Designing a nanobody against a Burkholderiaceae cell wall hydrolase

A phenylalanine in a loop just beyond a helix was the landmark of this site on a Burkholderiaceae cell wall hydrolase. The starting nanobody gathered small and aliphatic side chains around its ring. All structures and binding outcomes here were computed, and none was measured experimentally.

Target: MFLGTALICLAANIFFEARGEVIPGQYAVALVTMNRAGGDPKDVCREVLKPKQFSWTSLYVQRHQGTYSVKQQYVMKDEESWARAKAIARVVLTGKFPDITNGSTYYHTRAVHPSWSKSYTYRKTIGNHRFFADLNQS

Starting nanobody: EVQLVESGGGLVQPGGSLRLSCAASGGTISDFVTGWFRQAPGKEREFVAAIDAYFGLTAYADSVKGRFTISADNSKNTAYLQMNSLKPEDTAVYYCAKIITRDDYDWGQGTLVTVSS

A model of the two together, with the target as the first chain:
Amino acid sequence: MFLGTALICLAANIFFEARGEVIPGQYAVALVTMNRAGGDPKDVCREVLKPKQFSWTSLYVQRHQGTYSVKQQYVMKDEESWARAKAIARVVLTGKFPDITNGSTYYHTRAVHPSWSKSYTYRKTIGNHRFFADLNQS
Amino acid sequence: EVQLVESGGGLVQPGGSLRLSCAASGGTISDFVTGWFRQAPGKEREFVAAIDAYFGLTAYADSVKGRFTISADNSKNTAYLQMNSLKPEDTAVYYCAKIITRDDYDWGQGTLVTVSS
């Protein structure tokens, strides 16, 4: 499966980062990804594949001759979650539905207390994740 | 690839109602976000409403909230725009669209709605 479109890149990020979350939580992860991409679909794959942003990429992404891919088997054992991730990605990519994260660009699970969370503005908790914005970013 | 055909436009008095239809072919309406847009003479095309039939999510422009309702019937592969309490300002060509991204759309041909006293 090639990571060549905004849809597939965003869906993969939802699947690997959030498939165990409630639907609003999966939606929120997609929105953070879009907010980091500046709302520009052309930047989604670059943001998802950016080094050290999403740990699943080091485990599952393969690079071959300037292309990036994920083995189909990693999503096929949970086809319902993959279909849901694609459906959420389609909704988020339109930009027509409310941003329930209020412009958040960072998140962490409730179980951790990263040092960066003290430097950013808390926006909302959705499911098992806390969401933050960097209001000092230009 | 997906073809969208609008119908239901016409002439209506202020305060009246119309229902627009957007019939899809070449694709399944629950597989994409469907939107309604409108373009009044001399103005830019503006967003009216969107529906994702897979999740049942809807969104509306502020100018139509409470008056317009978007819906979908998966068995007929058709989206609808119920327009109530119509005003002269609602006069426009109404377009159905498949919204792929915020920058990428597949458009229908449009249907004219005229609201006049």

Numbering runs sequentially along each chain. Mutations were made in the binder, and each trial was compared with the parent sequence, the best design up to that point.

Trial 1. I99N was predicted to be severely damaging. The binder's Ile99, in CDR3, had rested against target Thr94 and Lys96, and the variant had no reliable pose. A polar amide probably made a poor substitute for that hydrocarbon surface.

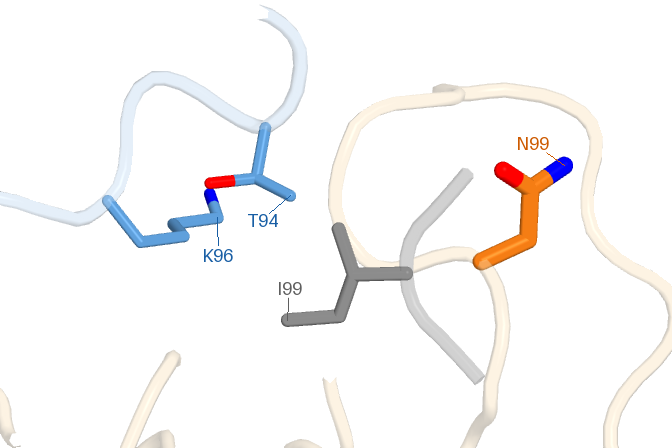
I99N on the parent pose near target Thr94 and Lys96, with the old side chain gray, the new one orange and target residues blue. Dashes in these pictures mark polar contacts in a single prediction; the discussion ignores those that don't recur across predictions.

Trial 2. With T58F/I99D, computed binding went down sharply. No dependable pose remained. Binder Thr58 in CDR2 had only grazed target Phe97. Losing the greasy side chain at 99 may again have mattered, even with Lys96 nearby to attract aspartate, but neither mutation was tested alone.

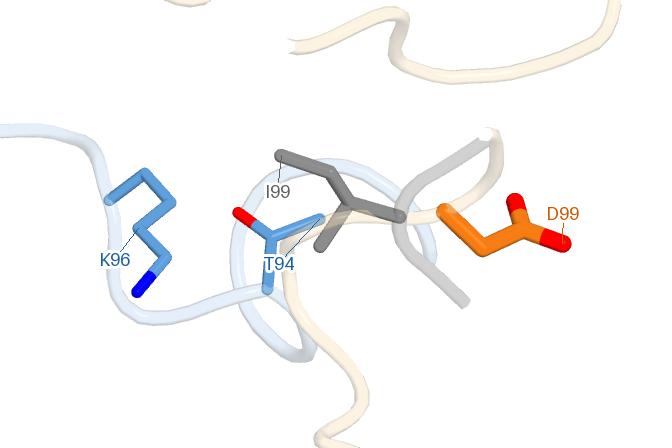
I99D on the parent pose, with target Thr94 and Lys96.

Trial 3. D31A/Y105F left predicted binding essentially unchanged. In CDR1, Ala31 kept the hydrogen bond to target Arg90, which used the binder's backbone. In CDR3, Phe105 lacked tyrosine's hydroxyl and lost the hydrogen bond to target Lys96, suggesting that this bond was dispensable. The parent sequence was retained.

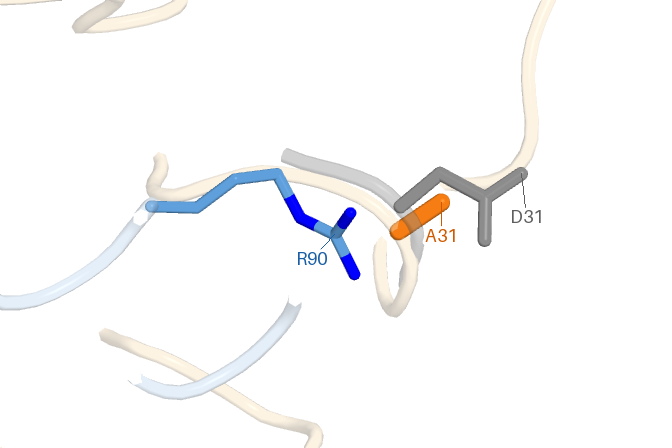
D31A beside target Arg90.

Trial 4. A50T/Y105N was expected to reduce affinity greatly. Binder Ala50 in CDR2 had lain against target Phe97, and the variant could not be placed with confidence. Branched threonine may have crowded that ring, although the loss of the aromatic side chain at 105 could also have contributed.

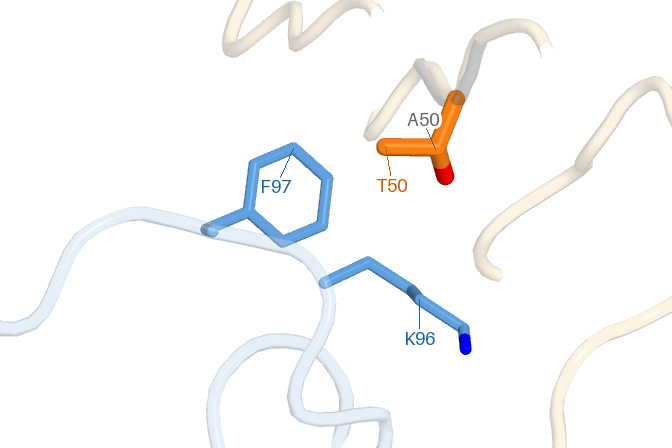
A50T on the parent pose, with target Lys96 and Phe97.

Trial 5. V33L/Y105A was predicted to destabilize the complex strongly. Binder Val33 in CDR1 had nestled among target Val91, Thr94 and Phe97, while Tyr105 had reached Lys96. Without a trustworthy pose, the cost of enlarging one side chain could not be separated from that of shrinking the other.

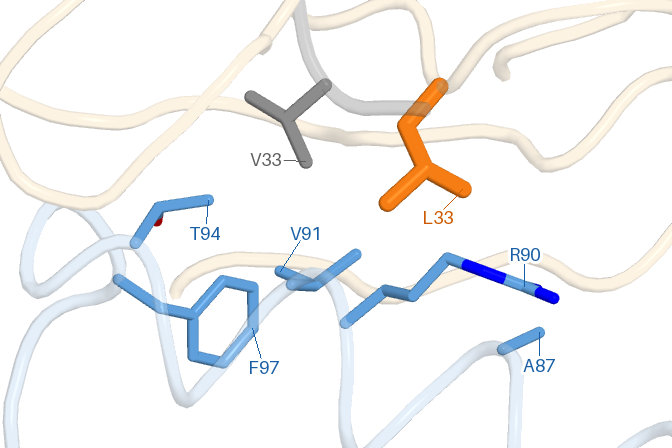
V33L among target Ala87, Arg90, Val91, Thr94 and Phe97.

Trial 6. D52L/I99L was predicted to be tolerated, without displacing the parent sequence. In CDR2, Leu52 kept aspartate's contact with target Val91 and added Ala87, and binder Leu57 also reached Val91. Leu99 held on to target Thr94 but not Lys96, and Tyr105 lost its hydrogen bond. Gains and losses may have cancelled.

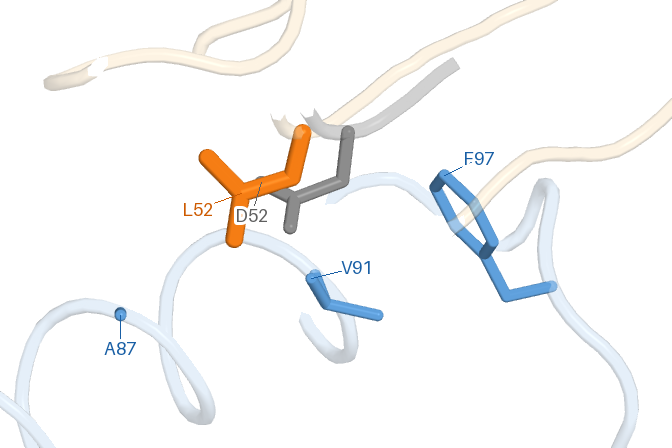
D52L with target Ala87, Val91 and Phe97.

Trial 7. For V33L/Y105T, predicted binding was greatly reduced. No credible pose emerged. Threonine's hydroxyl sits too near the backbone to mimic tyrosine's reach toward target Lys96, but the mutation shared with trial 5, V33L, was also a suspect.

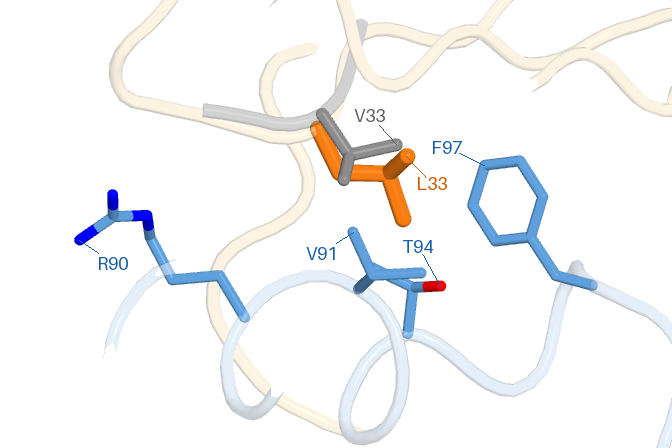
V33L on the parent pose, with target Arg90, Val91, Thr94 and Phe97.

Trial 8. A59M sent computed binding far down. The methyl group of binder Ala59, at the end of CDR2, had touched target Phe97. The variant's placement was uncertain, plausibly because a long methionine could not fit where the two proteins approached so closely.

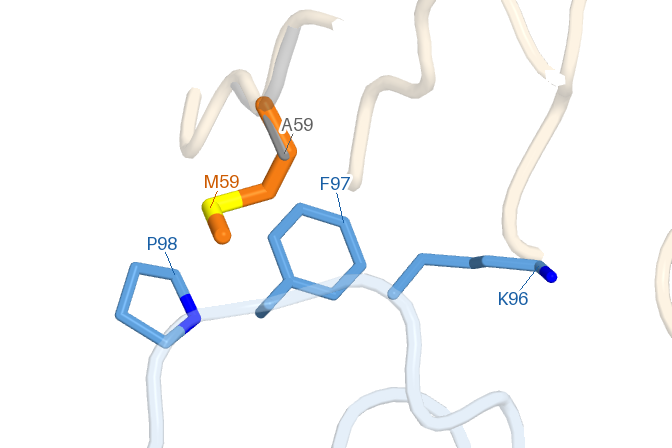
A59M on the parent pose, with target Lys96, Phe97 and Pro98.

Trial 9. A50H/D103L was expected to reduce affinity. The binder adopted a different pose, in which His50 left target Phe97 to touch Ser55 and Leu59 and hydrogen-bond to Ser58. In CDR3, Asp103 had been unfavorably close to target Asp40, whereas Leu103 met target Trp116. Histidine may have been too bulky for the original site, and any benefit of removing the charge repulsion was obscured.

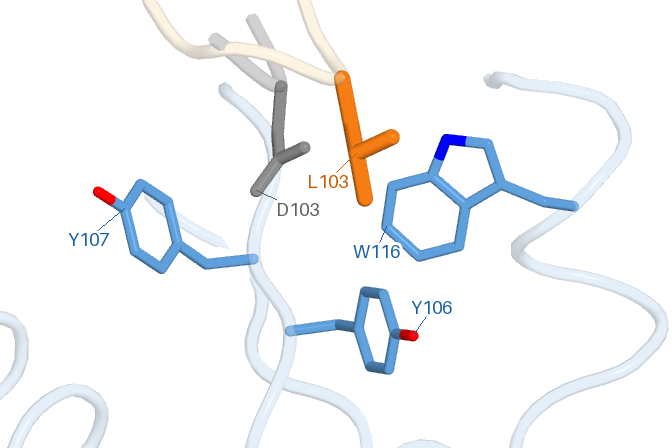
D103L with target Tyr106, Tyr107 and Trp116, the old binder laid onto the new pose.

Trial 10. L57G was predicted to be damaging. Binder Leu57 in CDR2 had leaned on target Phe97, which glycine scarcely reached. A new backbone hydrogen bond between binder Arg102 and target Thr94 apparently did not make up for the missing hydrophobic bulk.

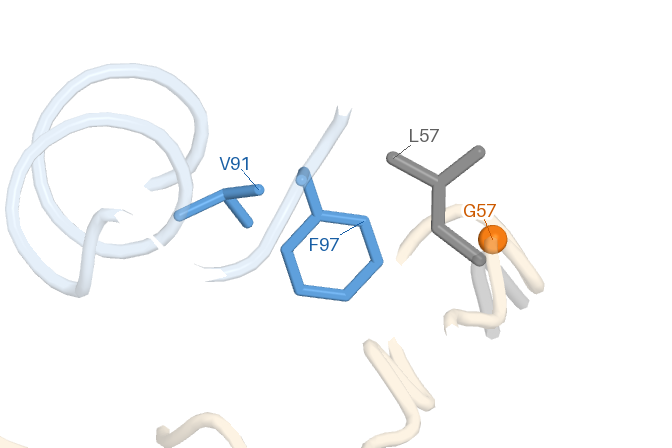
L57G near target Val91 and Phe97.

Trial 11. After I100L, predicted binding was about the same, and the parent sequence stayed. Either isomer at this CDR3 position merely brushed target Leu93, so moving the branch point probably had little to alter.

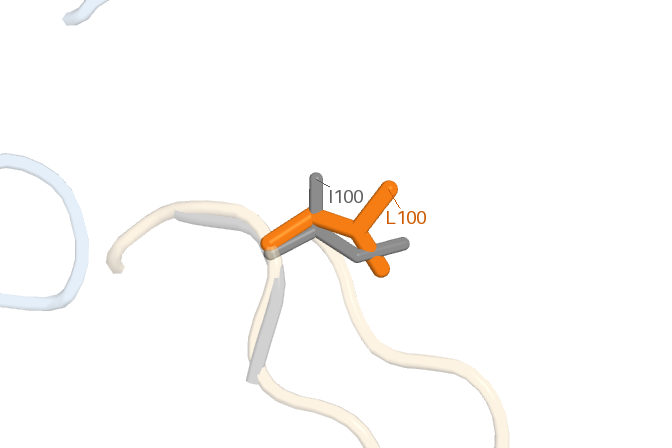
I100L, with no target residue close enough to be drawn.

Trial 12. V33L alone was predicted to be highly damaging. Again there was no convincing pose. The space among target Val91, Thr94 and Phe97 seemed to suit valine's compact shape but not a longer side chain. This mutation was enough to account for trials 5 and 7, leaving the effects of their position 105 mutations unknown.

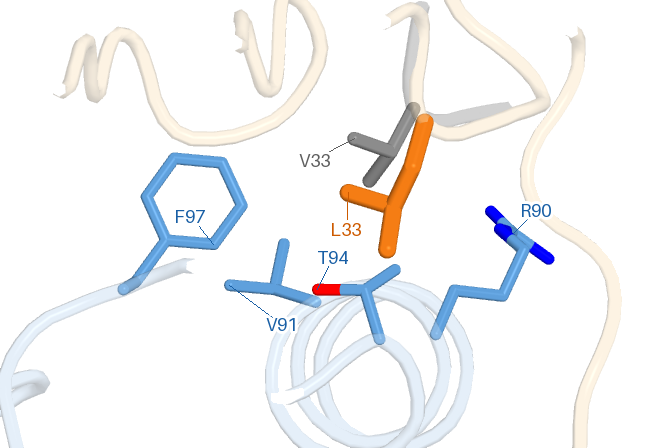
V33L on the parent pose, surrounded by target Arg90, Val91, Thr94 and Phe97.

Trial 13. D52E/L57F was expected to enhance affinity, and it became the parent sequence. Glu52, a methylene longer than aspartate, formed a salt bridge with target Arg90 and touched Ala87 as well as Val91. Phe57 traded target Phe97 for a hydrophobic patch of Ile23, Ile88 and Val91. Binder Val33, Phe55 and Ile99 lost contact with target Val91, Ile88 and Lys96, respectively. Either mutation, or both, could have supplied the gain.

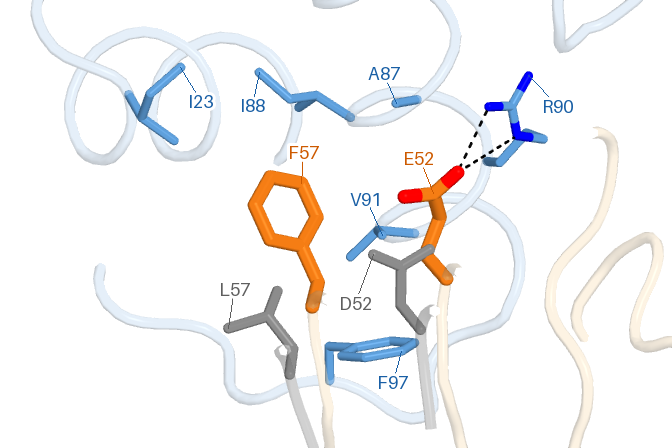
D52E/L57F with target Ile23, Ala87, Ile88, Arg90, Val91 and Phe97.

Trial 14. Computed binding went down steeply with V33L/F57I. The variant lacked a reliable pose. Binder Val33 had been lying against target Arg90, Thr94 and Phe97, and Phe57 had covered the hydrophobic patch. Since V33L was already predicted to be damaging alone, little could be concluded about isoleucine at 57.

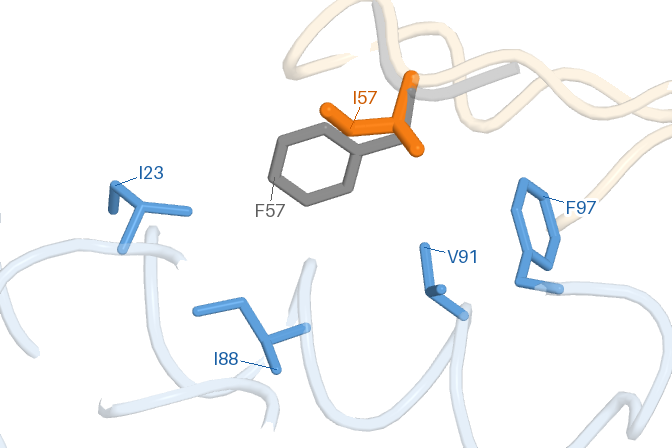
F57I on the parent pose, with target Ile23, Ile88, Val91 and Phe97.

Trial 15. Y54F was predicted to be tolerated but was not carried forward. This CDR2 ring shifted its contact along the target helix from Ala83 to Ala87, and binder Phe57 picked up target Phe97. The hydroxyl appeared to contribute little.

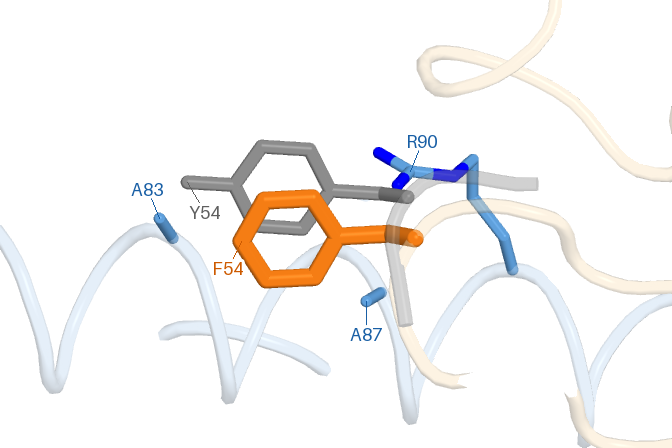
Y54F near target Ala83, Ala87 and Arg90.

Trial 16. F55L was predicted to stabilize the complex, and it was kept. In CDR2, Phe55 had touched target Ala83, Arg84 and Ala87, whereas Leu55 gave up Ala83 and reached Ile88. Binder Tyr54 gained target Arg84, and Phe57 gained Tyr27 and Phe97. The smaller side chain probably let the loop settle more snugly against the helix.

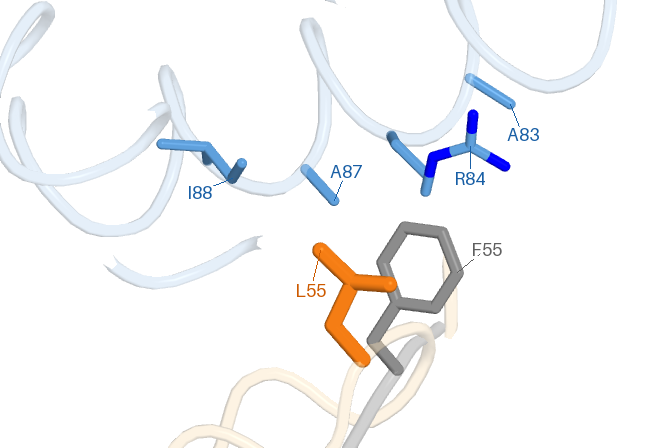
F55L with target Ala83, Arg84, Ala87 and Ile88.

The best design overall carried D52E/F55L/L57F, all in CDR2. Its predicted binding was much improved over the start, and its modelled interface was a confident one.

Final nanobody: EVQLVESGGGLVQPGGSLRLSCAASGGTISDFVTGWFRQAPGKEREFVAAIEAYLGFTAYADSVKGRFTISADNSKNTAYLQMNSLKPEDTAVYYCAKIITRDDYDWGQGTLVTVSS

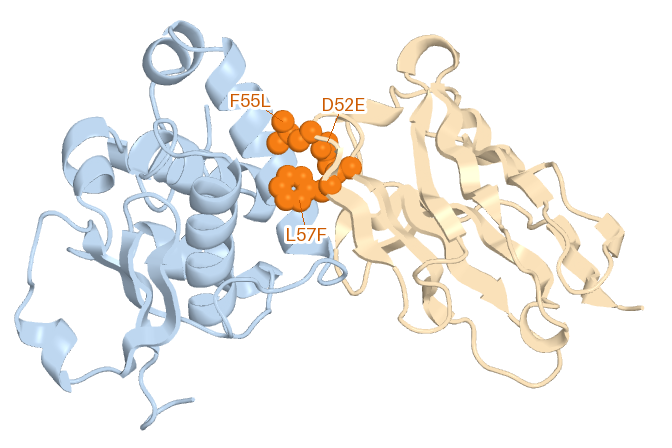
The final complex, with the target pale blue, the binder pale orange and the side chains that differ from the start as orange spheres.

The predictions favor a binder that covers the target's Ala87, Ile88 and Val91 with well-fitted hydrophobic side chains: leucine at 55, and phenylalanine at 57, extending to Ile23, Tyr27 and Phe97. They favor pairing that ring with glutamate at 52 to meet target Arg90. Around target Thr94 and Phe97, they favor valine at 33, alanines at 50 and 59, and a branched hydrophobic residue at 99.

In the final model, framework Phe37 and Phe47 flanked target Lys96, and binder Arg102 hydrogen-bonded to the backbone of Gly39 and Leu93, but none of these was varied. Positions 31, 54, 100 and 105 accepted modest changes. The predictions argue against leucine at 33, methionine at 59, glycine at 57 and asparagine at 99. Less certainly, because these were tried only in pairs, they discourage aspartate at 99 and larger residues at 50.